# Mutating a minibinder against a vacuolar ATPase F subunit

The target is the F subunit of a vacuolar H+-transporting two-sector ATPase from unclassified Spirochaetota.

Target sequence: MKTVVLGDKYTVLLFSFAGLEGRIVENEAQAIEQVKDIRRNKEYGLMIVTERIAQWANTWINKTRFSKSNLLIVEVPDRSGHIETGKSLSDFIREAVGIRI

Starting binder sequence: GLEKLRKKYYKKAEKIAKKKVKEIEKLKKELEELIKSSKDVEKLAKKYEKYLSKLDEFAENNPKEFIKVIAGLLIYKEYGGEFGEKLLKKAQ

In silico complex, binder last:
């Protein structure tokens, strides 16, 4: 299974240093389109997504989190900082593996 | 360069990945106890337990990919602030 990053240009670039595939997303319509496309492809096992993009596609992100899908979602802040949404499942997982962003 | 950066963070990520199963199993057990102890947290704790089980399965079945994910998160933590952003602009 492989990983995809949904983020702005700088987020995608930074994750590319670790060899991770990325898709640049600039608006709500693109966010929804990309999340729906990734959900359909069984080759993806993990999606790293910026909090802003996850908020734009919130319905589809939540459908993925709470479905039988094996696609894991890890949210990260973009350069604008954390969006005030309370603690997320991704915060919990990042703490569990010793990575706090 | 990029190869040095990638090798540095892959080493760090590999160490974290080797400890991963034990830490995830510990958290799963803690969530199981929370589920037993309170009706109010049961639904949320079951969601977290399900997520941890998916993460454990991903890491076990995709160890190289899991190392890449951890390395990416470490790089993003180190260089994702305003200072790192300025350095990346200069490198372009």
């Amino acid at each position: 299974m492989k990983t995809v990053v949904l983020g702005d240009k700088y987020t995608v670039l930074l994750f590319s240093f670790a060899g991770l595939e990325g898709r640049i997303v600039e608006n709500e319509a693109q966010a929804i389109e990309q999340v729906k496309d990734i959900r359909r492809n069984k080759e993806y096992g993990l999606m790293i997504v910026t909090e802003r993009i996850a908020q734009w596609a919130n319905t589809w992100i939540n459908k993925t989190r709470f479905s039988k899908s094996n696609l894991l979602i890890v949210e990260v802040p973009d350069r604008s900082g954390h969006i005030e949404t309370g603690k997320s499942l991704s915060d919990f997982i990042r703490e569990a593996v010793g990575i706090r962003i | 360069g990029l190869e040095k950066l990638r090798k540095k963070y892959y080493k760090k990520a590999e160490k974290i990945a080797k400890k991963k199963v034990k830490e995830i199993e510990k958290l799963k057990k803690e969530l199981e106890e929370l589920i037993k102890s309170s009706k109010d947290v049961e639904k949320l704790a079951k969601k977290y337990e399900k997520y941890l089980s998916k993460l454990d399965e991903f890491a076990e079945n995709n160890p190289k990919e899991f190392i890449k994910v951890i390395a990416g998160l470490l790089i993003y933590k180190e260089y994702g602030g305003e200072f790192g952003e300025k350095l990346l602009k200069k490198a372009q």

Every structure and binding outcome here comes from computation, and nothing has been measured.

## Side chains of binder helices 2, 3 and 4

With isoleucine in place of Tyr51 in binder helix 2, predicted affinity stays about level. The tyrosine rests on target Leu72 and Ile93 and hydrogen-bonds to the Ile73 backbone. Isoleucine lacks that hydroxyl and meets target Phe66 instead. New packing from helix 3 onto target Leu14 and Arg79 may compensate. The starting binder remains the parent sequence, which changes only when a mutant improves on it.

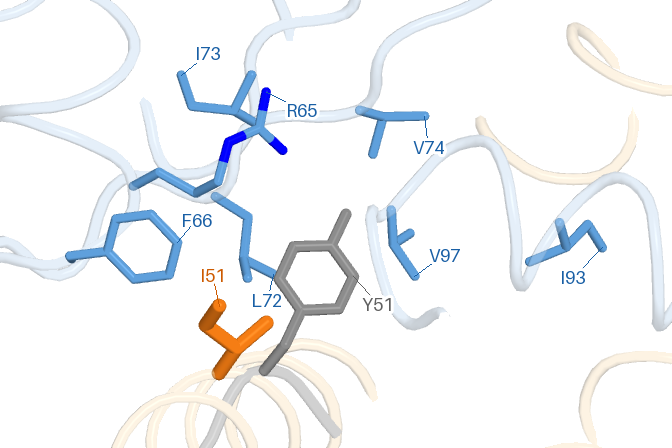
Isoleucine in place of Tyr51 near target Phe66, Leu72 and Ile93, with the old side chain gray, the new one orange and target residues blue. Each close-up shows one of several predicted models, with close polar atoms joined by dashes; the text follows the consensus of the predictions, so the two can differ.

Aspartate in place of Glu85, in helix 4, makes little difference to predicted affinity. The shorter acid still touches target Arg79 but loses the salt bridge, suggesting that this charge pair adds little here. Glu85 stays.

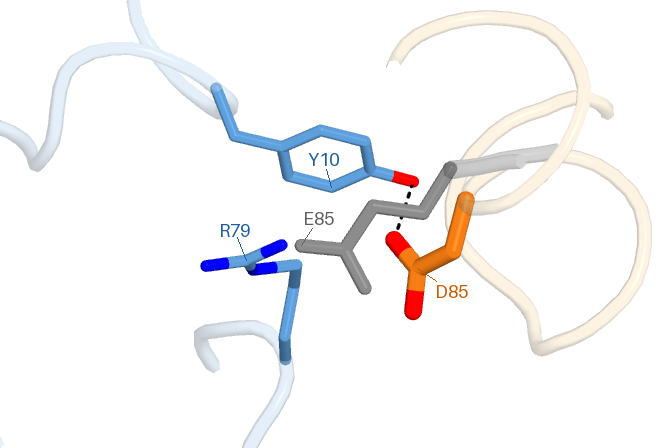
Aspartate in place of Glu85, beside target Tyr10 and Arg79.

Leucine in place of Ile75, in helix 3, leaves predicted affinity much the same and is not kept. Both isomers cover target Phe17 and Ala18, so this nonpolar patch seems to accept either shape, although binder Leu5 loses contact with Phe17.

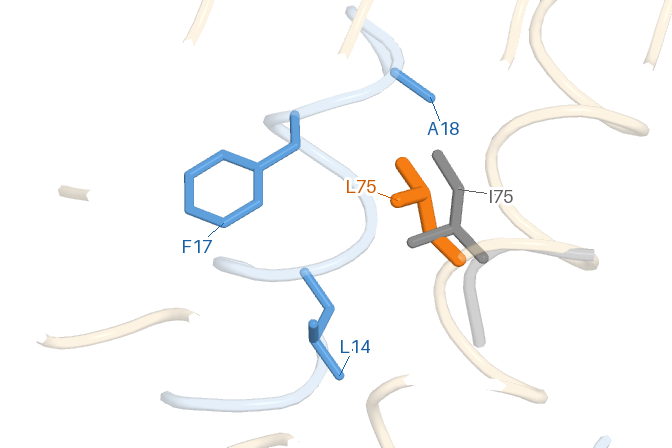
Leucine in place of Ile75, with target Leu14, Phe17 and Ala18.

## Binder helix 1 and the target's C-terminal helix

With serine in place of Leu27, predicted affinity holds steady. The small polar side chain gives up leucine's contact with target Ala96, and the pose shifts. Helix 2 loses packing against target Leu89 and Ile93 while helix 3 gains it against Leu14, Arg79 and Ile83, perhaps an even trade. The parent sequence stands.

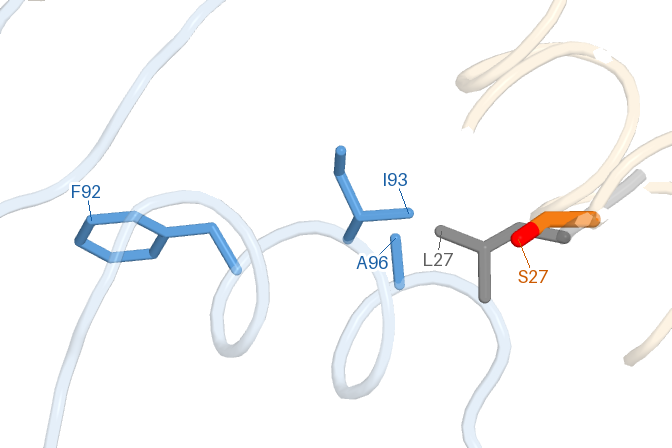
Serine in place of Leu27, near target Phe92, Ile93 and Ala96.

Isoleucine in place of Leu27 is also neutral for predicted affinity and is set aside. Although nonpolar, it too loses target Ala96, so both mutants suggest that this contact is dispensable.

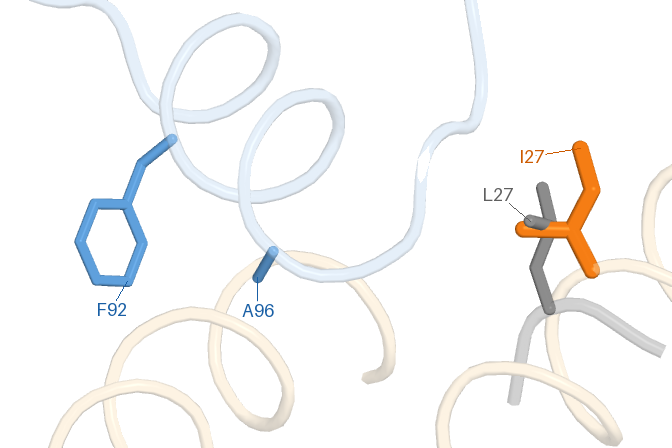
Isoleucine in place of Leu27, near target Phe92 and Ala96.

Tyrosine in place of Leu31 brings no clear change in predicted affinity. Leucine has no lasting target contact, whereas the larger ring reaches target Phe92. That extra touch apparently offers little, and Leu31 stays.

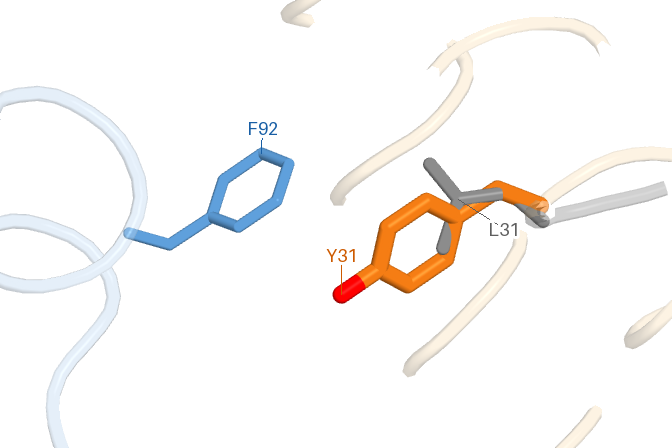
Tyrosine in place of Leu31, with target Phe92.

With glutamate in place of Lys20, predicted affinity increases. Lysine has no consistent partner, but glutamate lies against target Arg94 and forms a salt bridge. The pose shifts, bringing binder Glu23 onto target Arg94, binder Leu27 onto target Ile101 and binder Tyr51 onto target Val97. Helix 2 loses contacts with target Leu89 and Ile93, and binder Tyr76 loses its hydrogen bond to target Thr11. Offering the arginine an opposite charge plausibly favors this arrangement. This mutant becomes the parent sequence.

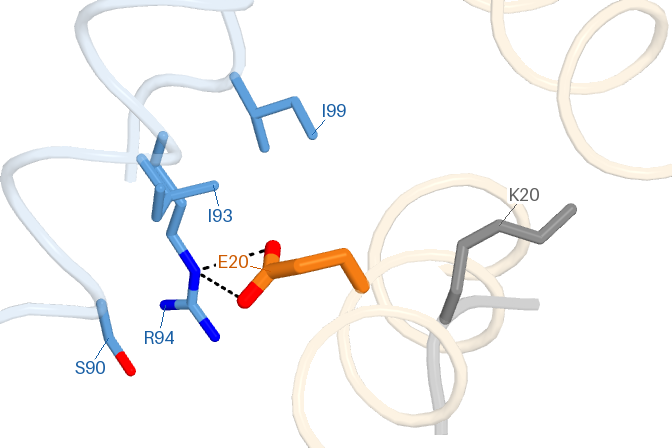
Glutamate in place of Lys20, with target Ser90, Ile93, Arg94 and Ile99.

## The binder's middle helices

Tyrosine in place of Leu44, in helix 2, leaves predicted affinity about equal to that of the new parent sequence. Neither side chain keeps contact with the target, which probably explains the indifference. The mutation is dropped.

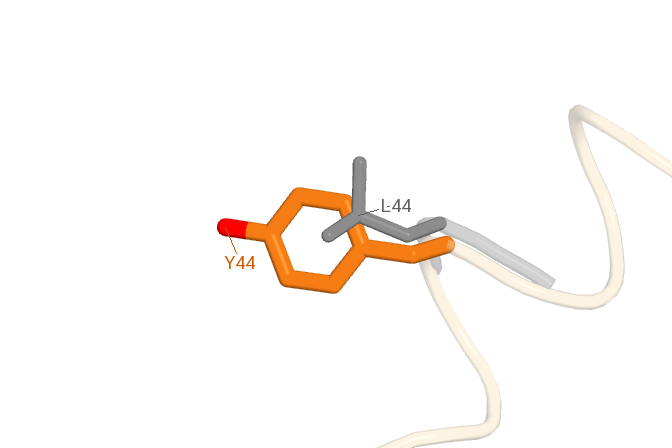
Tyrosine in place of Leu44, with no target residue near enough to draw.

With leucine in place of Gly72, in helix 3, predicted affinity decreases sharply. Glycine just grazes target Phe15, Ala18 and Leu20. These nonpolar neighbors might seem to suit leucine, but the helix probably sits too close to leave room for it. The mutant cannot be placed reliably on the target, so crowding remains an inference. Gly72 is retained.

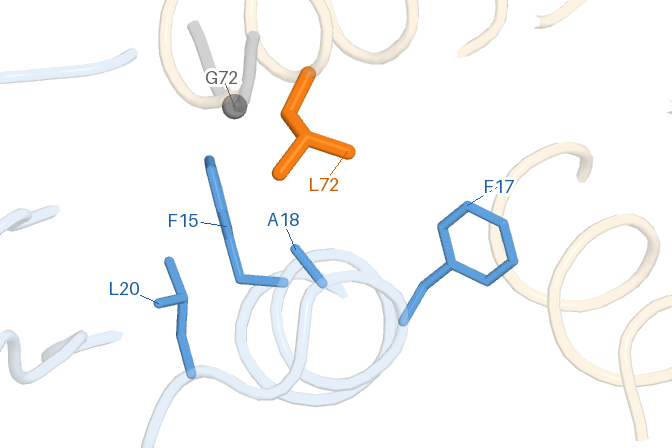
Leucine in place of Gly72, with target Phe15, Phe17, Ala18 and Leu20.

Alanine in place of Tyr76, one turn further along, decreases predicted affinity. Tyrosine nestles among target Thr11, Phe15, Val76, Arg79 and Ile83 and hydrogen-bonds to the backbone of Pro77 and Arg79. Alanine keeps only the Phe15 contact, probably leaving the pocket underfilled, and is not adopted.

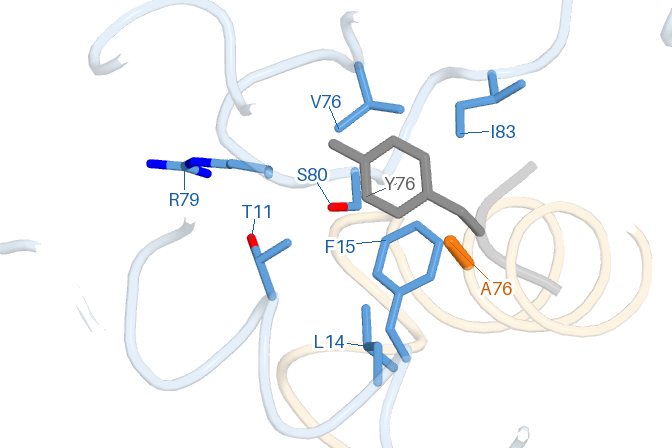
Alanine in place of Tyr76, among target Thr11, Phe15, Val76, Arg79 and Ile83.

## Along the target's N-terminal region

With isoleucine in place of Tyr10, in binder helix 1, predicted affinity decreases. The tyrosine covers target Ala18 and hydrogen-bonds to its backbone, while isoleucine scarcely reaches it. Binder Arg6 also loses its bonds to the backbone of target Ser16 and Phe17. Added packing on target Leu14 and Phe17 apparently cannot replace these polar links, so the tyrosine stays.

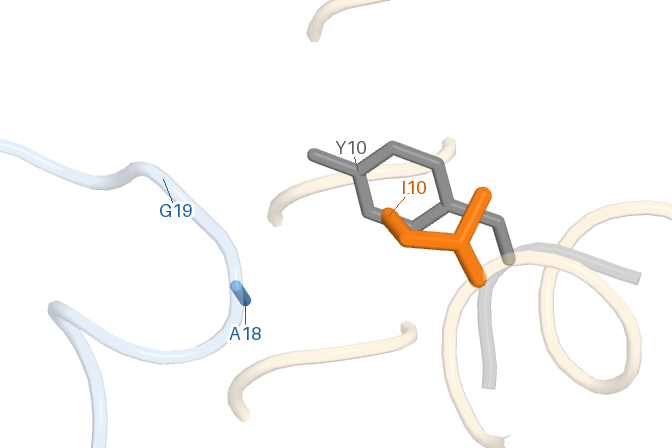
Isoleucine in place of binder Tyr10, beside target Ala18 and Gly19.

Glycine in place of Asn62, in the loop between helices 2 and 3, causes a large decrease in predicted affinity. Asparagine hydrogen-bonds to the backbone of target Met1, whereas glycine makes no lasting contact. Binder Tyr51 also comes away from target Leu72 and Val97. Despite some new packing elsewhere, the missing bond and a more flexible loop may unsettle the neighboring helices. The mutant is discarded.

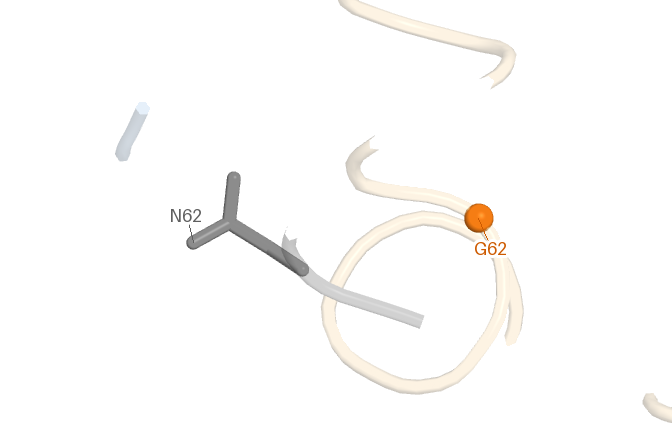
Glycine in place of Asn62, with the old binder laid onto the new pose and no target residue near enough to draw.

## The far end of binder helix 3

With glutamate in place of Tyr76, predicted affinity decreases steeply. No reliable pose emerges, so new contacts cannot be assigned. Glutamate removes the ring and would put a charge near target Phe15 and Val76. The cost of burying that charge may explain why it fares worse than alanine. Tyr76 stays.

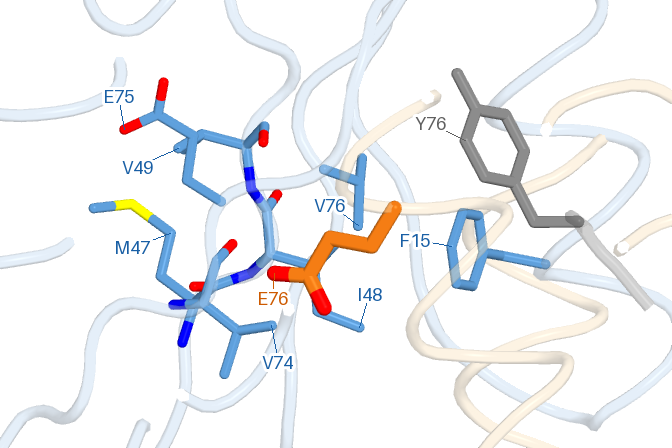
Glutamate in place of Tyr76, laid onto the parent sequence's pose, with target Phe15, Ile48, Val74 and Val76.

Alanine in place of Lys77 decreases predicted affinity. Lysine's carbon chain lies against target Leu89 and Phe92, and it hydrogen-bonds to the backbone of Glu84 and Lys87. Alanine merely brushes target Ile83. The site seems to favor both length and a polar tip, and lysine is retained.

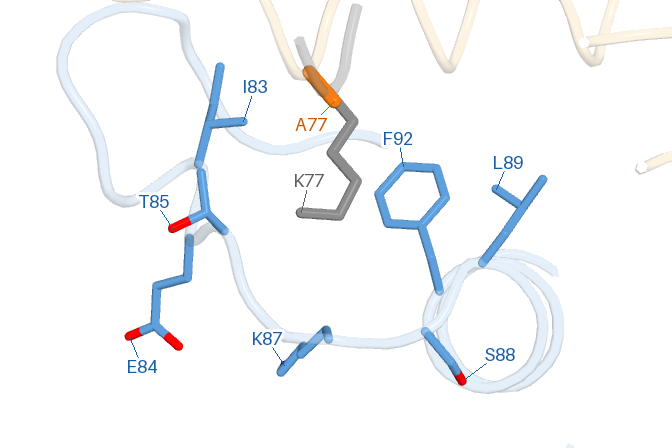
Alanine in place of Lys77, with target Ile83, Glu84, Lys87, Leu89 and Phe92.

## Binder helices 2 and 4 at the interface edges

With leucine in place of Lys47, in helix 2, predicted affinity increases. Lysine touches target Phe66, yet leucine has no persistent target contact. The only new interaction is a hydrogen bond from binder Lys77 to the backbone of target Ile83, so local contacts do not explain the gain. Leucine may help stabilize the helix. The mutation joins Glu20 in the parent sequence.

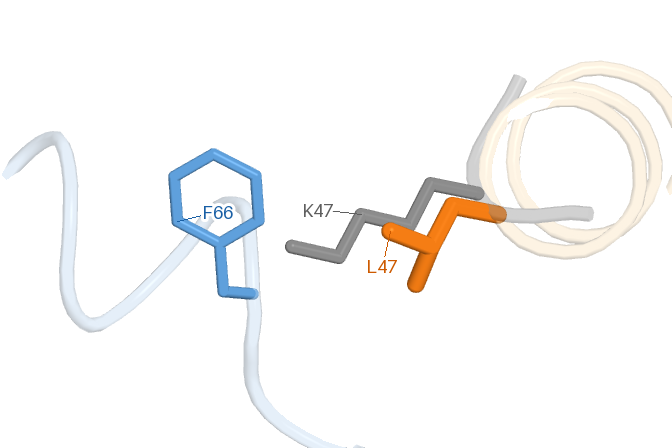
Leucine in place of Lys47, near target Phe66.

Glutamine in place of Gly84, in helix 4, produces a decrease in predicted affinity. Glycine sits lightly against target Tyr10 and Glu84, whereas glutamine reaches target Arg79 and hydrogen-bonds to its backbone. However, binder Lys77 loses its bond to target Ile83, and binder Tyr79 loses contact with target Tyr10 and Leu14. The added bulk may displace more useful interactions, and glycine stays.

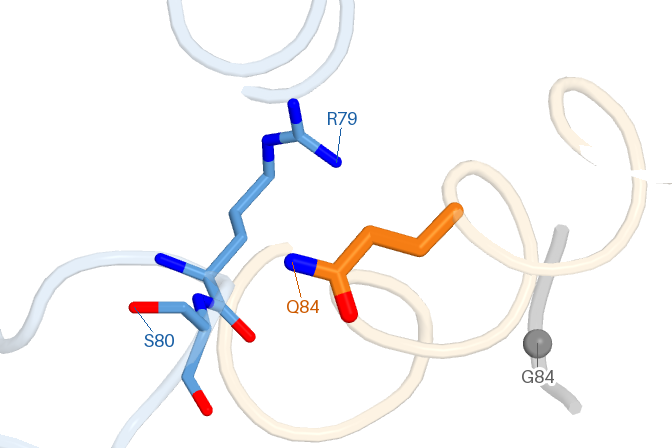
Glutamine in place of Gly84, near target Arg79 and Ser80, with the old binder laid onto the new pose.

## The whole interface

The best design carries glutamate in place of Lys20 and leucine in place of Lys47, and its predicted affinity is far higher than that of the starting binder.

Final binder sequence: GLEKLRKKYYKKAEKIAKKEVKEIEKLKKELEELIKSSKDVEKLAKLYEKYLSKLDEFAENNPKEFIKVIAGLLIYKEYGGEFGEKLLKKAQ

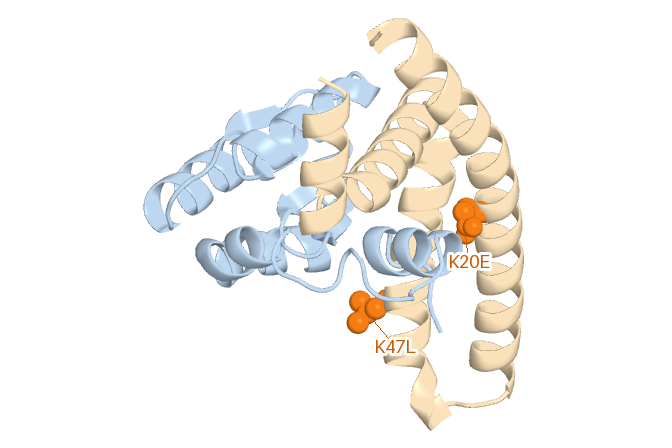
The final complex, with the target pale blue, the binder pale orange and the changed side chains, Glu20 and Leu47, as orange spheres.

The predictions favor a binder whose helix 3 fits closely against the target: glycine at position 72, tyrosine at 76 to fill the pocket beside target Phe15, and a long, polar-tipped lysine at 77. Binder Tyr10 and Asn62 appear to secure the interface through hydrogen bonds to the target backbone. An acid at binder position 20 suits target Arg94, leucine is favored at 47 for unclear reasons, and glycine is preferred to glutamine at 84.

Binder positions 27, 31, 44, 51, 75 and 85 tolerate the mutations tried, though most are tested only before Glu20 shifts the pose. The predictions disfavor bulk at the two glycines, a negative charge at 76, and removal of the backbone-bonding side chains at 10, 62, 76 and 77.